Mutating a minibinder against an Exiguobacterium DUF5348 domain-containing protein

The target is a DUF5348 domain-containing protein from Exiguobacterium.

Target sequence: MLPSTSKNALQSLTELSKELERSLKQIGYEKGTDTFDEVNFPEYTDPRDSEFVQSRLIQVLQTLDTISEDIMYLNQPVRTKGYLIKQKNGRFSLNDIELRSGMLVEILDDDFEWRLTRIEYGGDYASPFSHYYAVALGKNIALDSRECRIRV

Starting binder sequence: SVSLKELKRREIASRYELRDRYERYLEEGYSESEAEERTKEYIAEKFPDVTRFQALIMLQFFLHWYKRFN

All structures and binding outcomes here are computed predictions, untested by experiment.

Would L4→P be a step backward for this binder? Result: Yes, predicted binding worsens. In the binder's first helix, L4 rests against target F36 and I58, and its backbone hydrogen-bonds to target D37. The variant has no reliable pose. Proline offers less hydrophobic reach and lacks an amide hydrogen, so it may disturb both interactions.

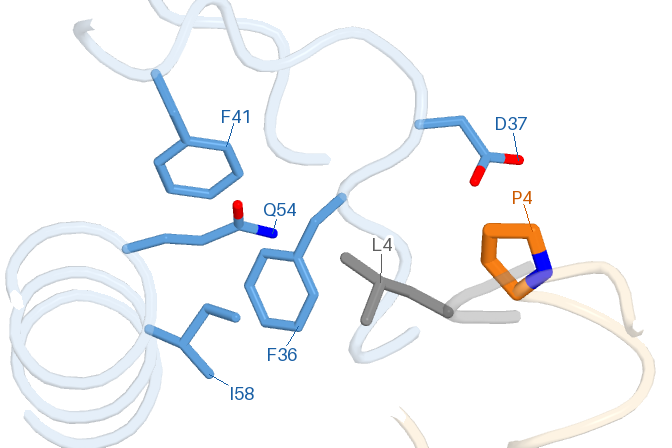
L4→P beside target F36, D37 and I58, with the old side chain gray, the new one orange and target residues blue. In every panel, a dashed line is a polar contact in that particular model; the text goes by what most predictions agree on, which may be fewer bonds.

Suppose someone swapped in R68→K. Would that be an upgrade for binding? Result: No, a predicted downgrade. R68, in the binder's tail, lies against target T66 and forms a salt bridge with target D70. With lysine, the binder cannot be placed confidently. The charge is unchanged, so arginine's length or broad guanidinium group probably matters.

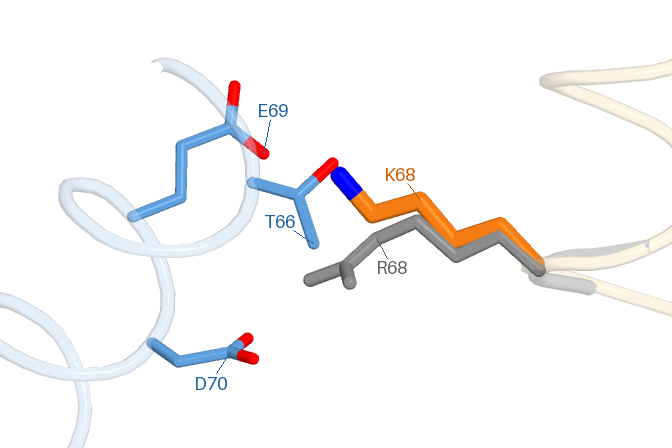
R68→K laid onto the earlier design's pose, near target T66, E69 and D70.

How does Q54→E in the binder affect its affinity for the target? Result: There is no discernible effect on predicted affinity. Neither side chain makes a lasting target contact from this spot in the third helix, which may be why the added charge is tolerated.

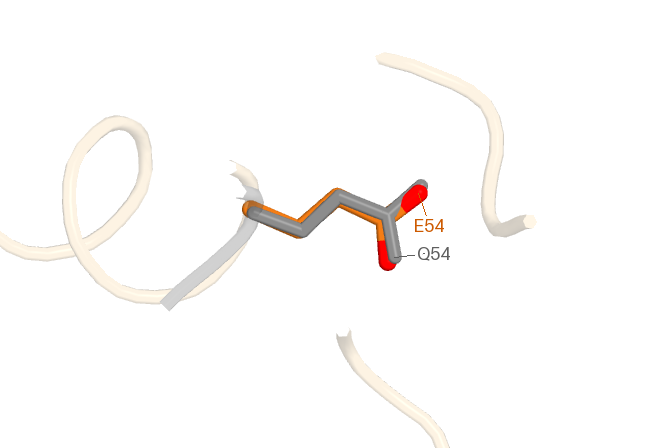
Binder Q54→E, with no target residue close enough to draw.

Does L4→F strengthen the binder's hold on the target? Result: Yes, it strengthens modelled binding. Phenylalanine keeps leucine's contacts and also presses against target D37 and Q54. The larger ring seems to fill this site better, although binder F61 loses touch with target Q62. The mutation is carried forward.

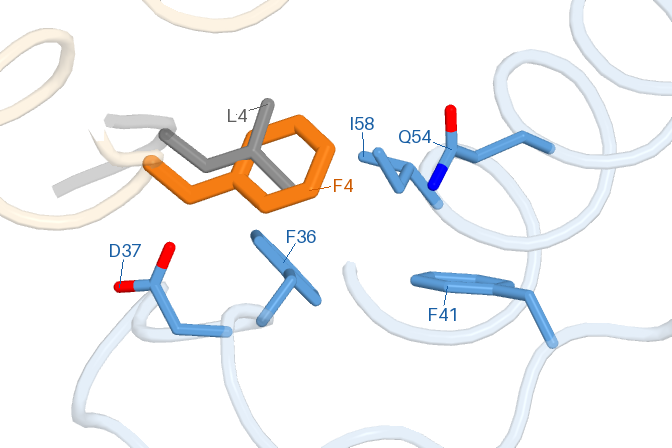
L4→F among target F36, D37, F41, Q54 and I58.

I need a binder at least as good as the best design so far. Does the V50→I variant clear that bar? Result: Yes, it is predicted to match it. This binder loop position has no consistent target contact before or after, so the extra carbon apparently adds nothing. V50 stays.

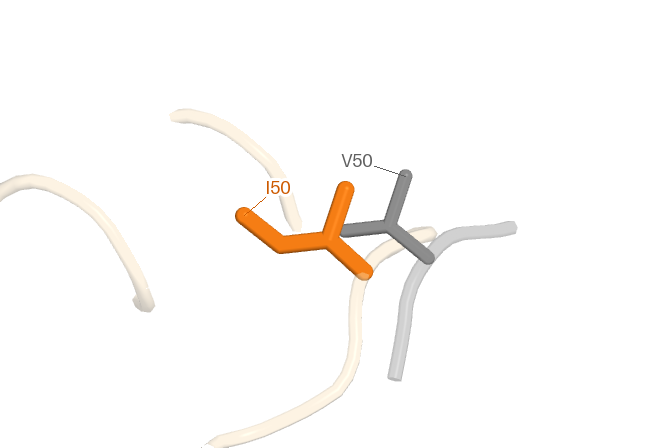
V50→I, with no target residue in drawing range.

Would F53→N set this binder back? Result: Yes, predicted binding worsens sharply. F53, in the binder's third helix, lies against target E51 and Q54, and the variant has no dependable pose. Even polar residues offer carbon surfaces for packing, which small asparagine probably cannot cover as a ring does.

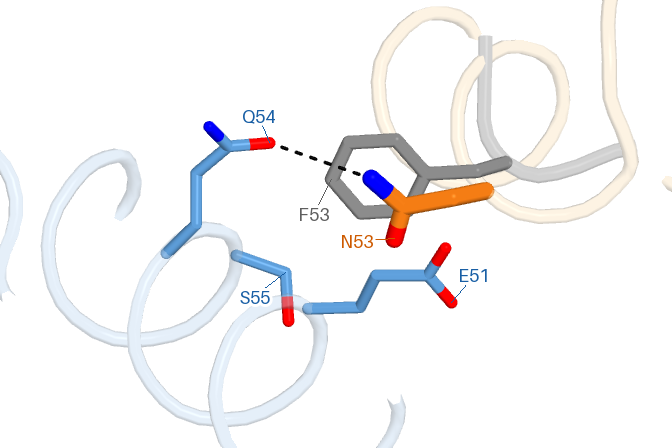
F53→N near target E51, Q54 and S55.

Suppose we swap in I57→K. Is that an upgrade? Result: No, a large predicted downgrade. I57, a turn further along the binder's helix, sits against target S55. Lysine leaves the pose uncertain, perhaps because it puts a charge where the two surfaces fit closely.

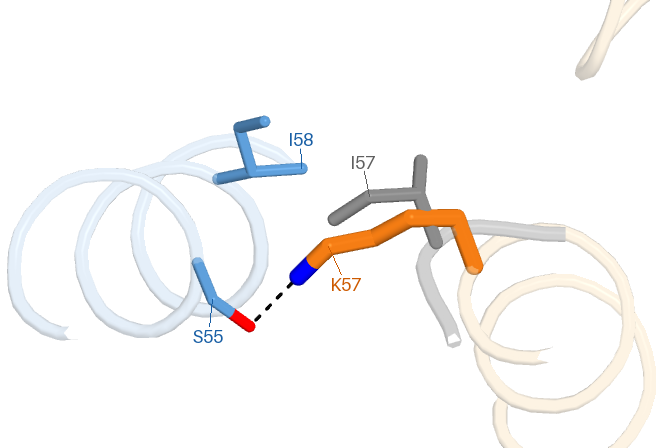
I57→K beside target S55 and I58.

What does H64→F do to affinity? Result: Predicted affinity decreases. In the binder's third helix, H64 leans on target Q62 and hydrogen-bonds to target T66. Phenylalanine touches Q62, T63 and T66 but cannot make that bond. Broader packing seems a poor trade for a polar ring here.

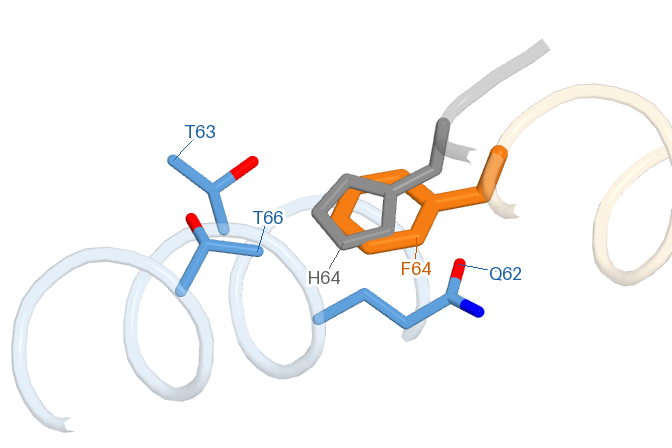
H64→F against target Q62, T63 and T66.

Does F53→I tighten the binder's grip? Result: No, modelled binding gets much weaker. The packing on target E51 and Q54 again gives way to an unreliable pose. Since isoleucine fares as poorly as asparagine, hydrophobicity alone seems insufficient, and the ring's size and flat shape probably count.

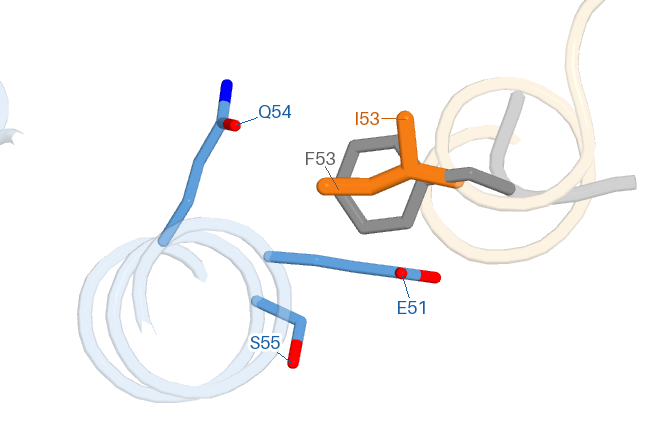
F53→I near target E51, Q54 and S55.

I need to at least equal the best design so far. Does the F4→Y variant do that? Result: Yes, it matches it in the prediction. Tyrosine retains the packing on target F36, D37 and I58 and the backbone bond to D37, while a hydrogen bond replaces the packing on target Q54. The ring, rather than the hydroxyl, appears to be what helps. F4 stays.

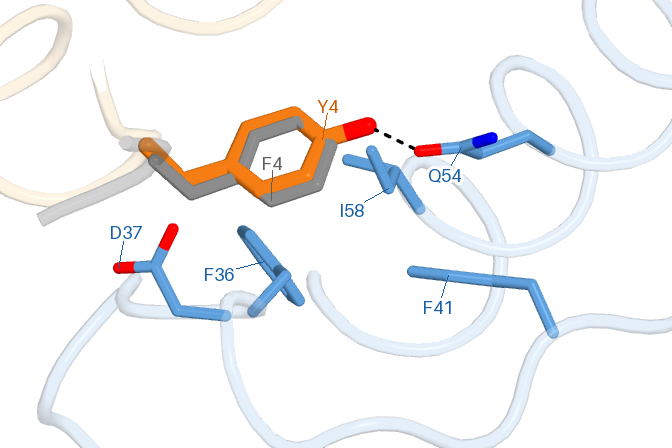
F4→Y among target F36, D37, F41, Q54 and I58.

Would F61→L be a step backward? Result: Yes, predicted binding falls steeply. From the binder's third helix, F61 meets target F36, the same residue that binder F4 touches. No trustworthy pose emerges with leucine, which may be too small to complete this aromatic cluster.

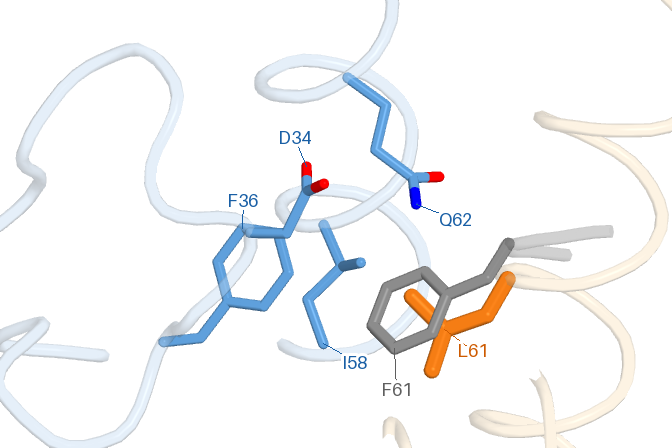
F61→L near target D34, F36, I58 and Q62.

Suppose F69→M is swapped in. Would binding benefit? Result: Yes, a predicted upgrade. In the binder's tail, F69 rests on target R118, whereas methionine settles against L116 and T117 in the same strand. Binder W65 and R68 also gain backbone hydrogen bonds to R118. The flexible side chain may let the tail lie closer to the strand. M69 joins F4 in the best design so far.

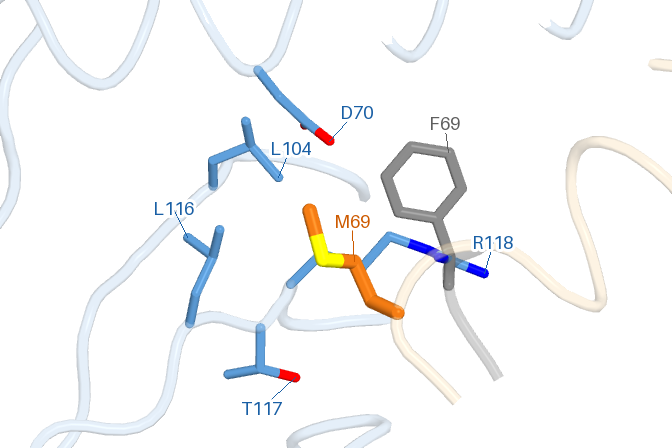
F69→M near target L104, L116, T117 and R118, with the old binder laid onto the new pose.

What is the effect of Y16→F on affinity? Result: Computed affinity decreases. Y16, in the binder's first helix, hydrogen-bonds to target E120 and lies against target Y121, while phenylalanine keeps no stable contact. Binder R19, E23 and W65 also lose polar links to target Y133, K139 and R118, respectively, though binder M69 picks up contact with R118. The hydroxyl seems to anchor this whole patch.

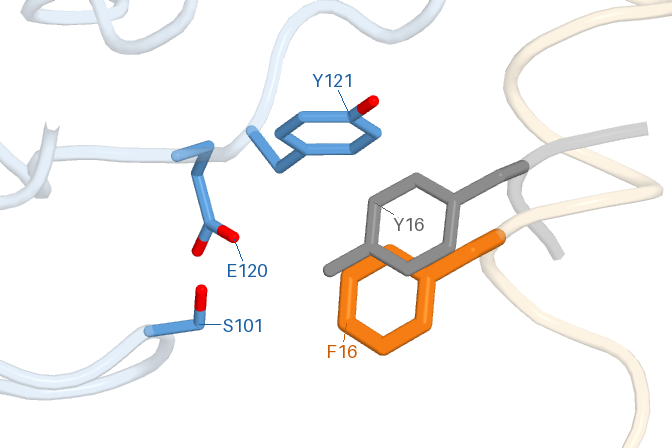
Y16→F near target S101, E120 and Y121.

Does W65→N strengthen the binder's hold? Result: No, predicted binding gets far weaker. Late in the binder's third helix, W65 both covers and hydrogen-bonds to target E120, and makes a backbone bond to target R118. Asparagine maintains none of this. The salt bridge from binder E23 to target K139 and the bond from binder H64 to target Q62 also disappear. In the tail, M69 shifts from target L116 to R118, and R68 ends up near R118's like charge. The bulky indole probably holds the region in place.

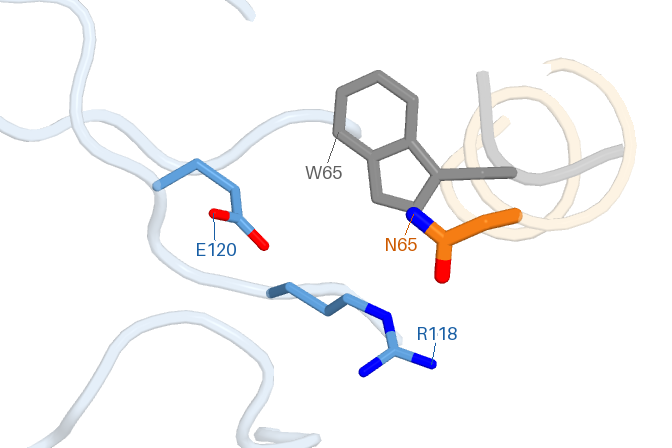
W65→N beside target R118 and E120.

I need something no weaker than the best design so far. Does the N70→R variant qualify? Result: Yes, and it is predicted to surpass it. At the binder's C-terminus, asparagine only grazes target V135, while arginine packs against it. Binder M69 gains a backbone hydrogen bond to target T117, though binder R19 loses its bond to target Y133. The gains apparently outweigh both that loss and the new positive charge near target R118. R70 is kept alongside F4 and M69.

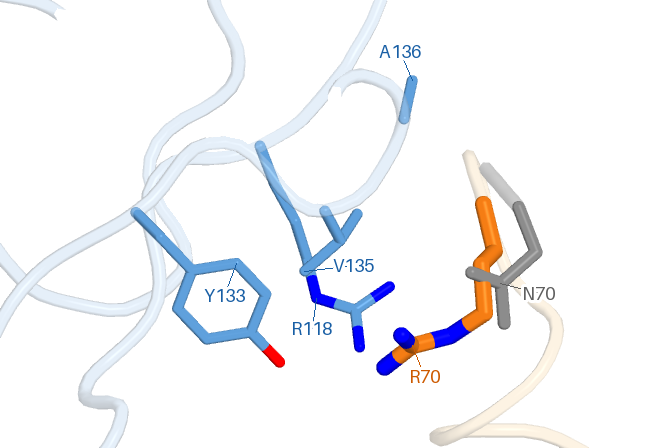
N70→R near target R118, Y133, V135 and A136.

Would R21→V be a step backward? Result: No, the prediction is more like standing still. Neither residue engages the target consistently from this position in the binder's first helix, and R21 stays.

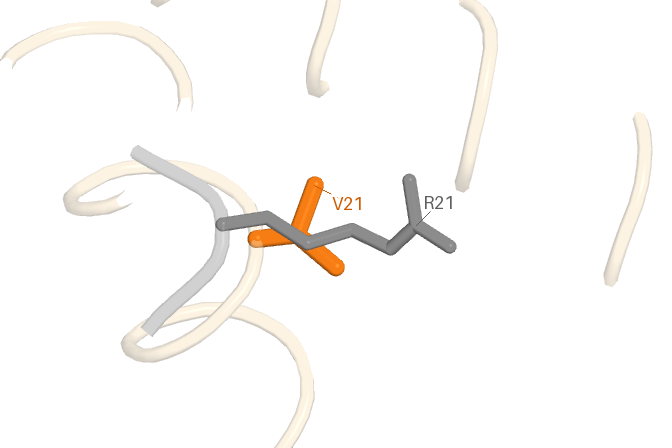
R21→V, with no target residue near enough to show.

Suppose Y16→F is swapped in now that the binder carries R70. Would that be an upgrade? Result: No, a large predicted downgrade. Here Y16 hydrogen-bonds to target S101 and E120 and packs against E120 and Y121, and phenylalanine sustains none of it. Binder R19, E23 and W65 also lose their links to target G122, K139 and R118, respectively. The penalty is steeper than before, possibly because the hydroxyl now also serves S101.

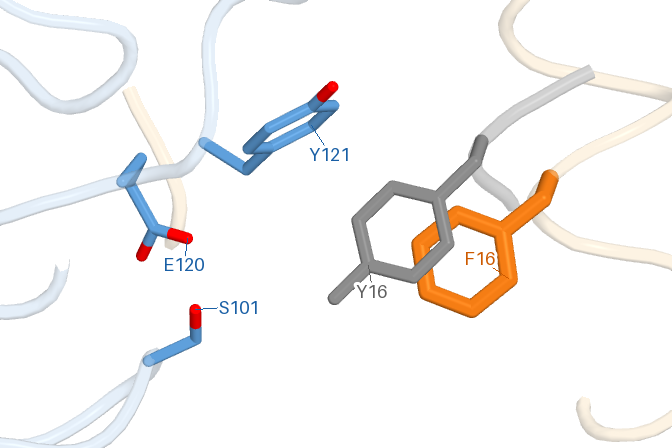
Y16→F in the R70 binder, near target S101, E120 and Y121.

The best design overall carries L4→F + F69→M + N70→R. It is predicted to bind far better than the starting binder, and its interface is modelled with confidence.

Final binder sequence: SVSFKELKRREIASRYELRDRYERYLEEGYSESEAEERTKEYIAEKFPDVTRFQALIMLQFFLHWYKRMR

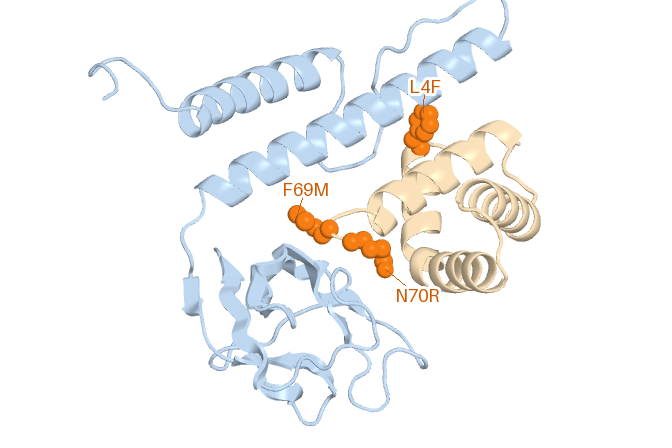
The final complex, with the target pale blue, the binder pale orange and side chains that differ from the start as orange spheres.

Around target F36 and the helix running from E51 to T66, the predictions favor close packing, largely by rings. That means phenylalanine or tyrosine at binder position 4, phenylalanine at 53 and 61, and isoleucine at 57. Histidine, which can hydrogen-bond, is preferred to phenylalanine at 64.

Near target E120, they favor aromatic side chains that can also donate a hydrogen bond, namely binder Y16 and W65. In the tail they favor arginine at 68, facing target E69 and D70, flexible methionine at 69, against target L104, L116 and T117, and a long side chain such as arginine at 70, reaching target V135.

The predictions argue against proline at binder position 4, lysine at 57 or 68, replacing the rings at 53, 61 or 65 with smaller side chains, and removing the hydroxyl of Y16. The mutations tried at binder positions 21, 50 and 54, which make no lasting contact with the target, leave expected binding about where it was.